Side-chain swaps in an antibody against a Gemmata obscuriglobus DUF4258 protein

The starting design was an antibody Fv whose heavy chain made most of the contact with its target, a DUF4258 domain-containing protein from Gemmata obscuriglobus. All structures and binding effects here were computed rather than measured, however plausible they seem.

Target: MTTFKVHEQHEDRDDAMVLEAETPRHAADEYARRFIRRELERWGPQVICPDYVILVRRPGGRPTRFVAYPTPGGDVAVRTIPD

Starting design: VH: EVQLQQSGPELEKPGASVKISCMASGYDFTKNPMNWVKQSNGKSLEWIGNIHPASGVSRYNQKFKDKATLTVDKSSSTAYMQLKSLTSEDSAVYYCARSNFVPDRGYYLRYWGQGTSVTVSS VL: DIVMTQSPATLSVTPGDRVSLSCRASQSISSYLHWYQQKSHESPRLLIKYATQSVIPSRFSGSGSGSDFTLSINSVEPEDVGVYYCQNTYDDVWTFGSGTKLEIK

Modelled complex:
């Protein structure tokens, strides 16, 4: 388990969520499933289209970038994007 | 840098309508809700409502739902608020403000426009 | 609606004073409380988010949770003159306090 800081690219870095996860991908998945879903329910699916970029950081590290997208089942998934 | 530039002062007669604009720059307009706040008598602040530019979904303080209409134009990165059936009680300064969102911690108003004065002559 | 009560309405102080401004919510709002400063002829400016998190490294600090909140200024300067507002974002209707005006004697 590693402590990660996770936020959407346009939010303040100081507002990053602290998540315990095995990998940066697990942290991004947890952020997307638990928190982005709530935003979709409040504002509709267009809020993550065409893309919703999540930054995941180890302490003192550079961010790993993920894009969130909706799945057919109504969940949200993520995929890695290059730096 | 994030900037919110509002339209200029309005002087109107009772019964008229006015449409105030708030042009956003320095970020992706579609990623954050835009809020509107009324300041009466130079002090009293009231949240009017907000709109998410990506979907156009709006939410209103019940007090203002029959007074204000919030819209956006994504192509110009501009949010609008229309006030209808103006009375002297609508004379105020109106601010747009972009909220930031943190999961499990909610929203706060991070960036504010310069304000638009509306004066309704009696 | 959640009522936000600020006290005092006006606070007259001498430069260098340590002061505290009170904000009380009519129900528990956890830490969904934010503080704004508005100087004369300016728009409000965010000082403290989530009750305790300073946006500007400065003489301002926030404390409290639940229903009682405090904004503290550890050494007032003339540039701090203005009105200070608290705001709740606990539920779907956000409300502001009536403000505390800070003046220099």
């Amino acid at each position: 388990m590693t402590t990660f800081k996770v936020h959407e690219q346009h939010e303040d870095r100081d507002d990053a969520m602290v998540l315990e996860a095995e990998t940066p991908r697990h942290a991004a998945d947890e952020y997307a499933r638990r928190f982005i879903r709530r935003e979709l329910e409040r504002w509709g699916p267009q809020v993550i289209c065409p893309d919703y970029v999540i930054l995941v950081r180890r302490p003192g590290g550079r961010p790993t970038r993920f894009v969130a997208y909706p799945t057919p089942g109504g969940d949200v998934a993520v995929r890695t994007i290059p730096d | 840098e994030v900037q919110l530039q509002q339209s200029g002062p309005e002087l109107e007669k009772p019964g008229a309508s006015v449409k105030i604009s708030c042009m956003a720059s320095g970020y992706d307009f579609t990623k954050n809700p835009m809020n509107w706040v009324k300041q009466s008598n130079g002090k009293s602040l009231e949240w009017i409502g907000n709109i998410h530019p990506a979907s156009g979904v709006s939410r209103y303080n019940q007090k203002f739902k029959d007074k204000a209409t919030l819209t956006v134009d994504k192509s110009s990165s501009t949010a609008y608020m229309q006030l209808k059936s103006l009375t002297s009680e609508d004379s105020a300064v109106y601010y747009c403000a972009r909220s930031n969102f943190v999961p499990d911690r909610g929203y706060y108003l991070r960036y504010w426009g310069q304000g638009t004065s509306v004066t309704v002559s009696s | 609606d959640i009522v936000m009560t600020q006290s005092p309405a006006t606070l007259s102080v001498t430069p260098g004073d340590r002061v505290s401004l009170s904000c009380r919510a009519s129900q528990s709002i956890s830490s969904y409380l934010h503080w704004y400063q508005q100087k004369s002829h300016e728009s409000p400016r965010l000082l403290i988010k989530y009750a305790t998190q300073s946006v500007i490294p400065s003489r301002f600090s926030g404390s409290g949770s639940g229903s009682d909140f405090t904004l503290s200024i550890n050494s007032v300067e003339p540039e701090d003159v203005g009105v200070y507002y608290c705001q709740n974002t606990y539920d779907d209707v956000w409300t502001f306090g009536s403000g505390t005006k800070l003046e220099i004697k």

Numbering runs sequentially along each chain. Antibody residues are marked heavy or light, and unmarked residues belong to the target.

Heavy CDR-H1 lay against H10, E11 and D51, while CDR-H2 gathered around the helical residues W43 and V47. CDR-H3 stretched from an acidic loop (E11, D12, D15) to F35 and E39 on the helical surface. Light K49 formed a salt bridge with D15, and light D92 with R42. This was the first working design.

The first mutant swapped Y to E at heavy position 108 in CDR-H3, where the tyrosine hydrogen-bonded to D12 and D15 and leaned on D15. The swap probably left the antibody binding less tightly. The glutamate found no lasting partner, and CDR-H1 lost contacts with H10 and E11. An acid likely made a poor substitute for a hydrogen-bond donor beside aspartates. It was dropped.

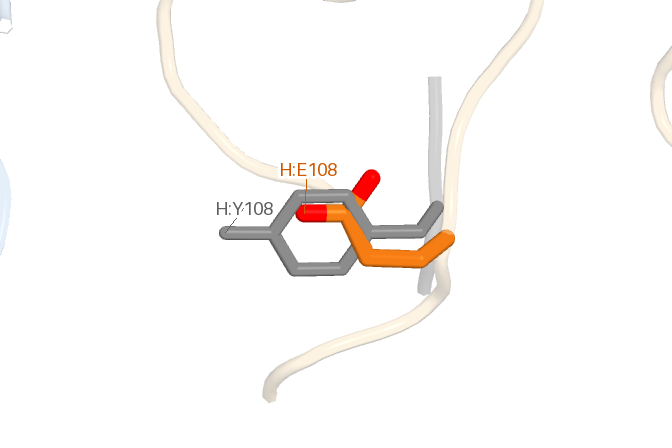
Y to E at heavy position 108, with the old binder overlaid on the new pose and no target residue near enough to draw; close-ups show old side chains gray, new ones orange and target residues blue. These views use one predicted model apiece and draw its polar contacts as dashes; the discussion ignores those that don't recur across predictions.

Next came Y to G at heavy position 108 with K to T at light framework position 49, both residues that had held D15. Binding was evaluated for the pair, which hurt it in the model. The glycine made no stable contact, the threonine only grazed M17, and the antibody settled differently. Losing the hold on D15 was a plausible cause, though the blame could not be divided. Neither swap was kept.

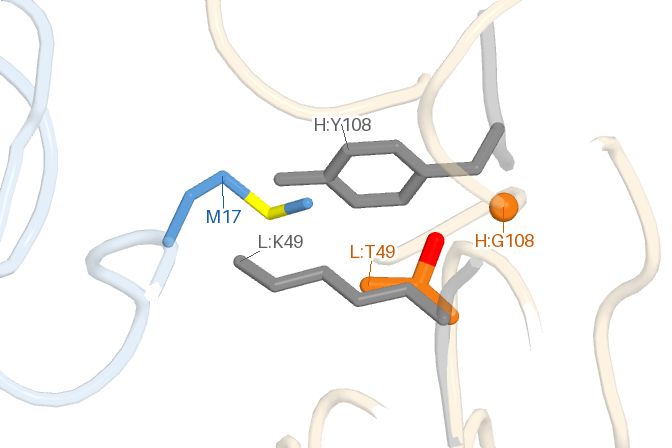
Y to G at heavy position 108 and K to T at light position 49, with M17 and the old binder overlaid on the new pose.

In CDR-H1, K to H at heavy position 31 replaced a lysine that touched H10 and bound D51 by a salt bridge and a backbone hydrogen bond. Here the swap kept predicted binding steady. The histidine rested against H10 and Y52, perhaps making up for the lost bonds to D51. The lysine stayed.

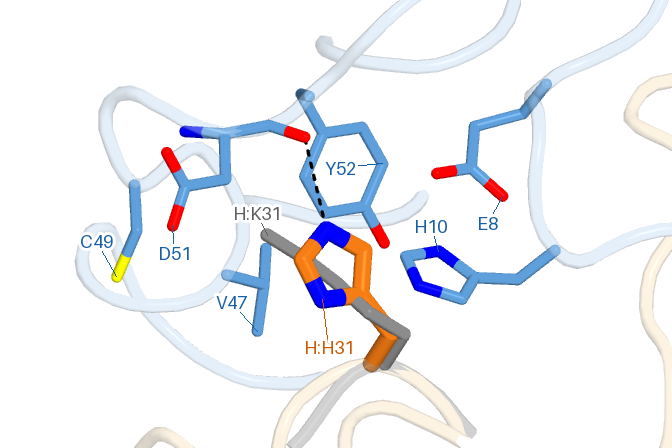
K to H at heavy position 31, with H10, D51 and Y52 among the residues drawn.

Y to M at heavy position 107 removed a CDR-H3 tyrosine that hydrogen-bonded to E39 and W43 and lay against R42. According to the prediction, this mutant bound about as well as the working design. The methionine had no persistent contact, so the tyrosine's bonds apparently added little on balance. The swap was not adopted.

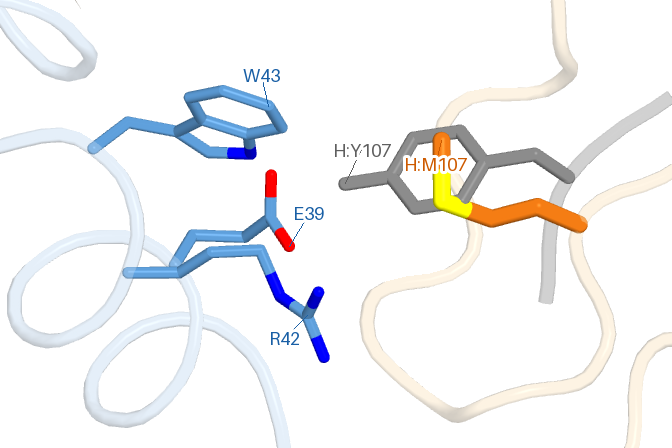
Y to M at heavy position 107, with E39, R42 and W43.

Another mutant combined P to F at heavy position 33 and R to N at heavy position 110. The CDR-H1 proline had rested on W43, and the CDR-H3 arginine had paired with D12. As for modelled binding, the antibody ended up far worse. It could not be placed reliably on the target, so no contacts explained the loss, and both swaps were discarded.

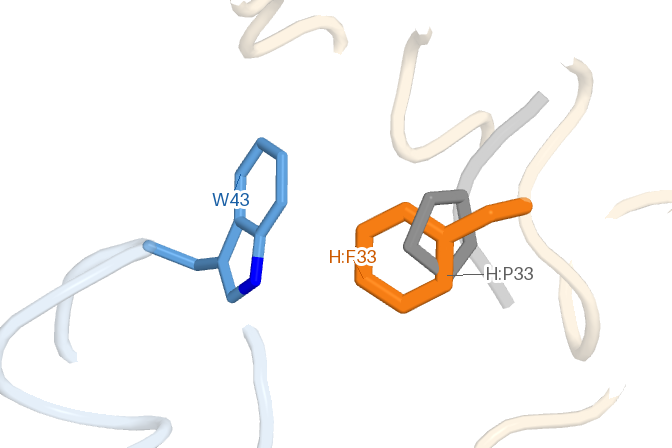
P to F at heavy position 33, with W43.

P to R at heavy position 33 was then paired with N to R at heavy position 100. The proline had touched W43, and the CDR-H3 asparagine had touched E11 and hydrogen-bonded to D12. These swaps probably left the antibody binding far less tightly. Again no trustworthy placement emerged. Long arginines may have crowded the interface despite the nearby acids, but neither could be singled out, and neither was kept.

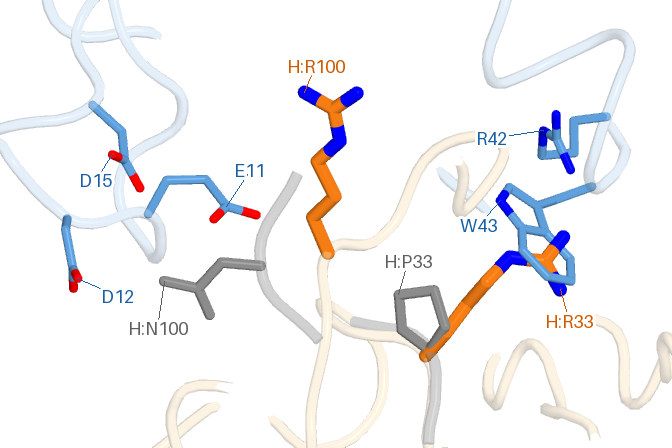
P to R at heavy position 33 and N to R at heavy position 100, overlaid on the earlier pose, with E11, D12, D15, R42 and W43.

In CDR-H2, S to P at heavy position 55 replaced a serine that hydrogen-bonded to the W43 backbone and touched Q46. Evaluated in the model, the swap neither helped nor hurt binding. Proline, which cannot donate that bond, only brushed W43, Q46 and V47. New contacts, including a salt bridge from light K49 to D14, may have compensated. The serine remained.

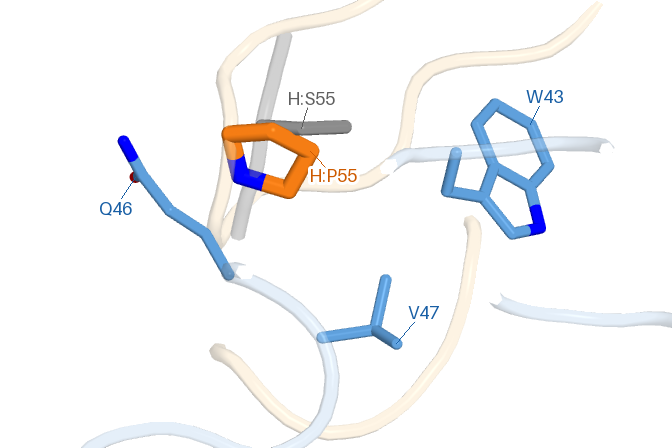
S to P at heavy position 55, with W43, Q46 and V47.

N to F at heavy position 32 replaced a CDR-H1 asparagine that hydrogen-bonded to E11. Here the swap raised predicted binding. The phenylalanine lay against both H10 and E11, and its broad ring likely offered more than an exposed hydrogen bond competing with water. This mutant became the working design.

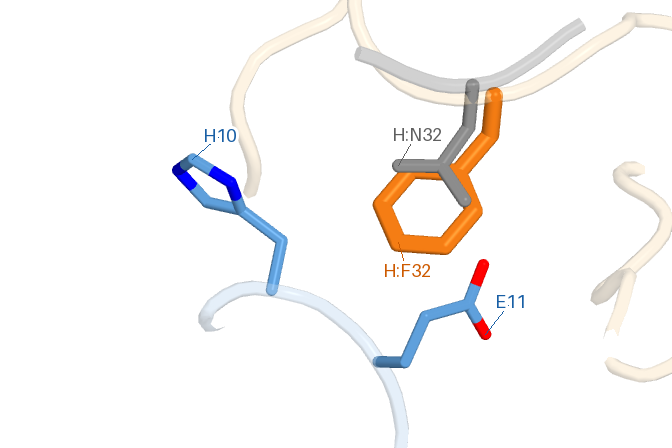
N to F at heavy position 32, with H10 and E11.

On that background came P to L at heavy position 33 and Y to I at light position 90. The proline had rested on W43, while the CDR-L3 tyrosine had no regular target contact. According to the prediction, the mutant bound better than the working design. Leucine still met W43, and isoleucine stayed off the target. A flexible aliphatic side chain may have fitted the indole more snugly, but an indirect light-chain effect was also possible. Both swaps were carried forward.

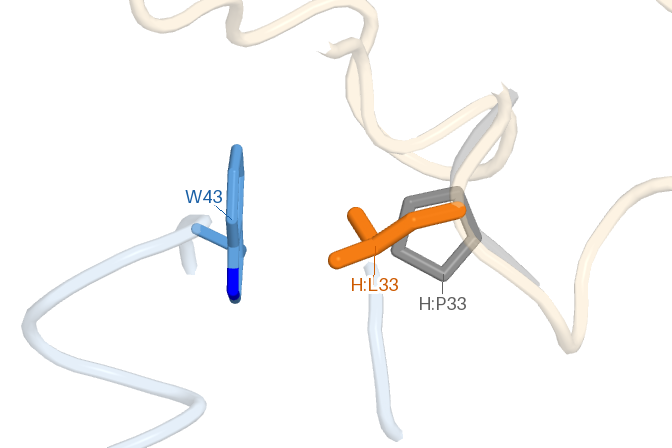
P to L at heavy position 33, with W43.

D to A at heavy position 28 shortened a CDR-H1 aspartate that by then only skimmed H10. With this swap, the antibody ended up binding better in the model. The alanine settled against H10. Removing a negative charge near the acidic loop may have eased repulsion and allowed a closer approach. The alanine joined the working design.

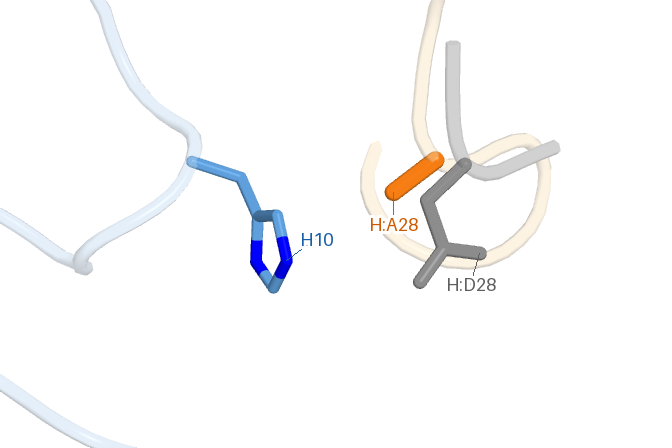
D to A at heavy position 28, with H10.

A to Y at heavy position 54 enlarged a CDR-H2 residue that sat against V47. The swap probably left the antibody binding far less tightly. The tyrosine reached V47, I48 and C49, but the antibody moved, and heavy S55 lost its bond to the W43 backbone. The ring seemed too large for the original fit and was rejected.

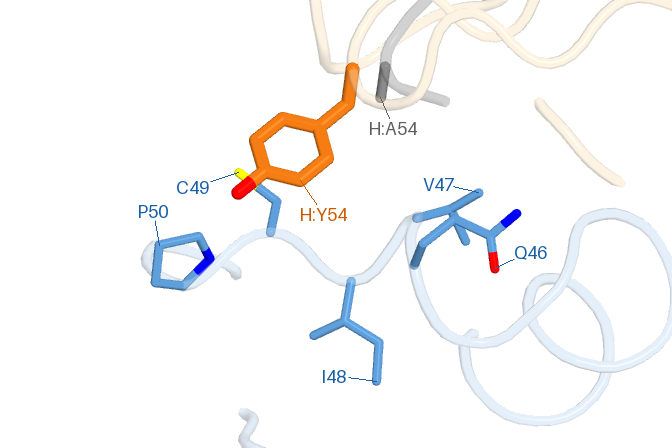
A to Y at heavy position 54, with target residues Q46 through P50.

A to Y at heavy position 54, beside V47, was also combined with T to S at light position 52, a CDR-L2 site without stable target contact. In the computed evaluation, the pair hurt binding badly. The tyrosine met I48, C49 and P50, the serine stayed clear, and the antibody again moved and lost the heavy S55 bond. The tyrosine alone could account for this, and neither swap was retained.

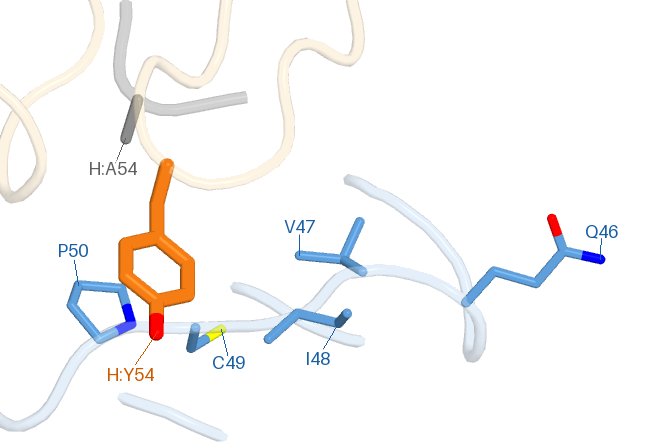
A to Y at heavy position 54 in the mutant with light S52, with target residues Q46 through P50.

A further mutant joined A to Y at heavy position 54 with V to A at heavy position 102. The original alanine had touched V47, and the CDR-H3 valine D15. Here the swaps sharply lowered predicted binding. The tyrosine lay against Q46, C49 and P50, while the new alanine just grazed E11. Bulk at heavy position 54 remained the likely problem, leaving the valine's own value unresolved. Both were dropped.

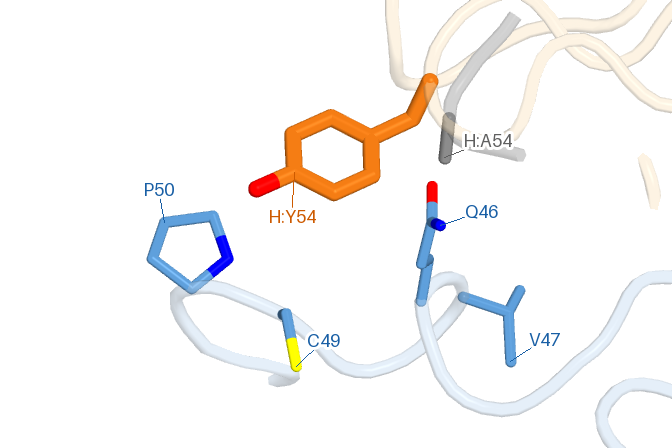
A to Y at heavy position 54 in the mutant with heavy A102, with Q46, V47, C49 and P50.

K to F at heavy position 31 replaced the lysine, which still touched H10 and hydrogen-bonded to the D51 backbone. According to the prediction, this mutant bound far worse than the working design. The ring met H10 and Y52, while CDR-H3 rearranged and lost contacts with D15, Y31 and F35. Histidine had also given up D51 without penalty, so that loss alone was an unlikely explanation. The larger, nonpolar ring may have fitted poorly, especially with heavy F32 now adjacent. The lysine was retained.

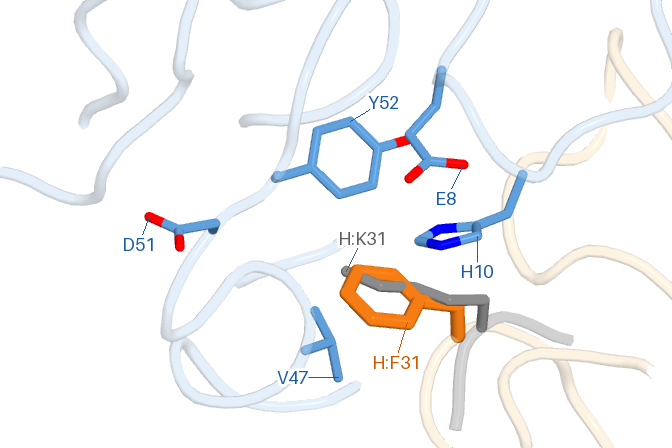
K to F at heavy position 31, with E8, H10, V47, D51 and Y52.

R to K at heavy position 110 changed an arginine that no longer held the target consistently. As for expected binding, the antibody ended up about where it had been. The lysine formed a salt bridge with D12, whose benefit may have been offset by the cost of shedding water. The working design was unchanged.

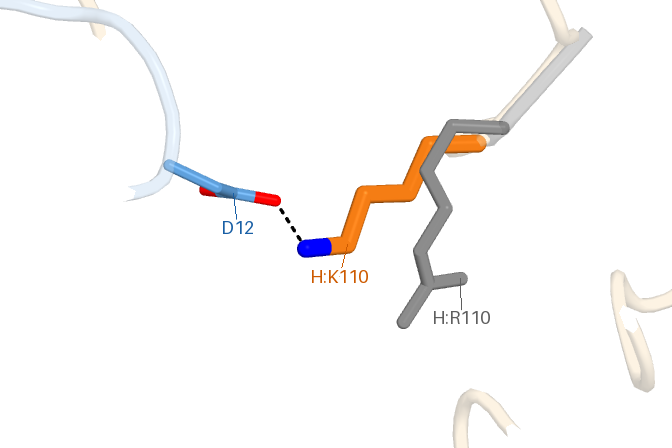
R to K at heavy position 110, with D12.

A to D at heavy position 28 and L to P at heavy position 33 restored the starting residues at sites touching H10 and W43, respectively. The pair probably left the antibody binding less tightly. Aspartate made only glancing contact with H10, while proline still met W43. This agreed with the earlier preference for alanine but did not isolate the leucine's contribution. The reversions were discarded.

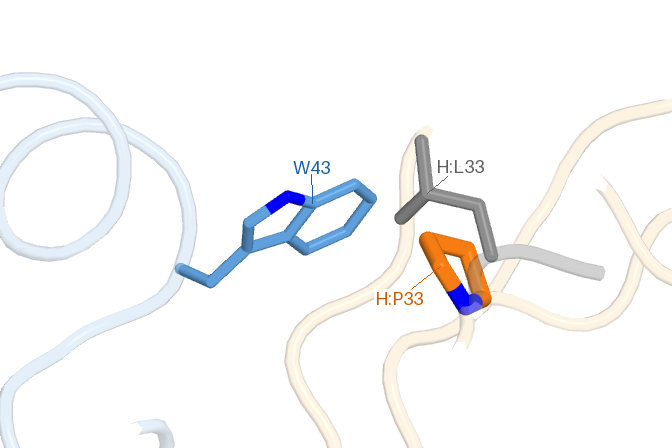
L to P at heavy position 33, with W43.

The best design overall carried D to A at heavy position 28, N to F at heavy position 32, P to L at heavy position 33 and Y to I at light position 90. It was predicted to bind far better than the start, with a confidently modelled interface.

Final design: VH: EVQLQQSGPELEKPGASVKISCMASGYAFTKFLMNWVKQSNGKSLEWIGNIHPASGVSRYNQKFKDKATLTVDKSSSTAYMQLKSLTSEDSAVYYCARSNFVPDRGYYLRYWGQGTSVTVSS VL: DIVMTQSPATLSVTPGDRVSLSCRASQSISSYLHWYQQKSHESPRLLIKYATQSVIPSRFSGSGSGSDFTLSINSVEPEDVGVYYCQNTIDDVWTFGSGTKLEIK

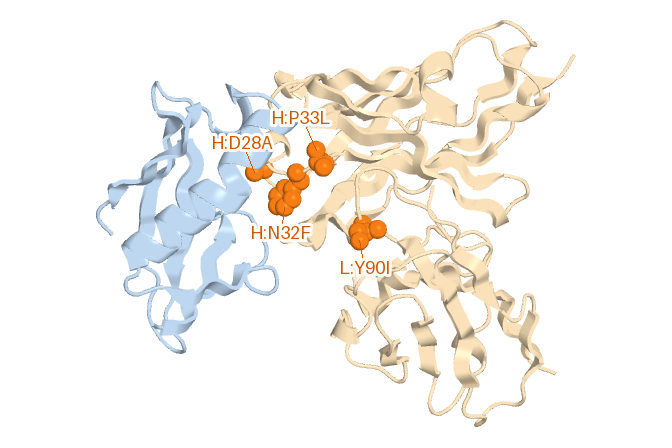
The whole final complex, with the target pale blue, the binder pale orange and side chains that differ from the start as orange spheres.

The predictions favored close, uncharged contact around H10 and E11, from a small residue at heavy position 28 and an aromatic ring at heavy position 32. They favored covering W43 and V47 with heavy L33, H52 and V57 and a small heavy A54, although the leucine gained only alongside light I90. At D15 they favored keeping a hydrogen-bond donor at heavy position 108, with positive light K49 nearby. Heavy F101 and P103 against F35, and heavy D104 paired with R34 and R38, extended the final interface but were never varied. Individual polar bonds from heavy positions 31, 55, 107 and 110 seemed to matter less. The predictions argued against acids at heavy positions 28 and 108, tyrosine at heavy position 54 and phenylalanine at heavy position 31, and less certainly against phenylalanine or arginine at heavy position 33, each tried only with another swap.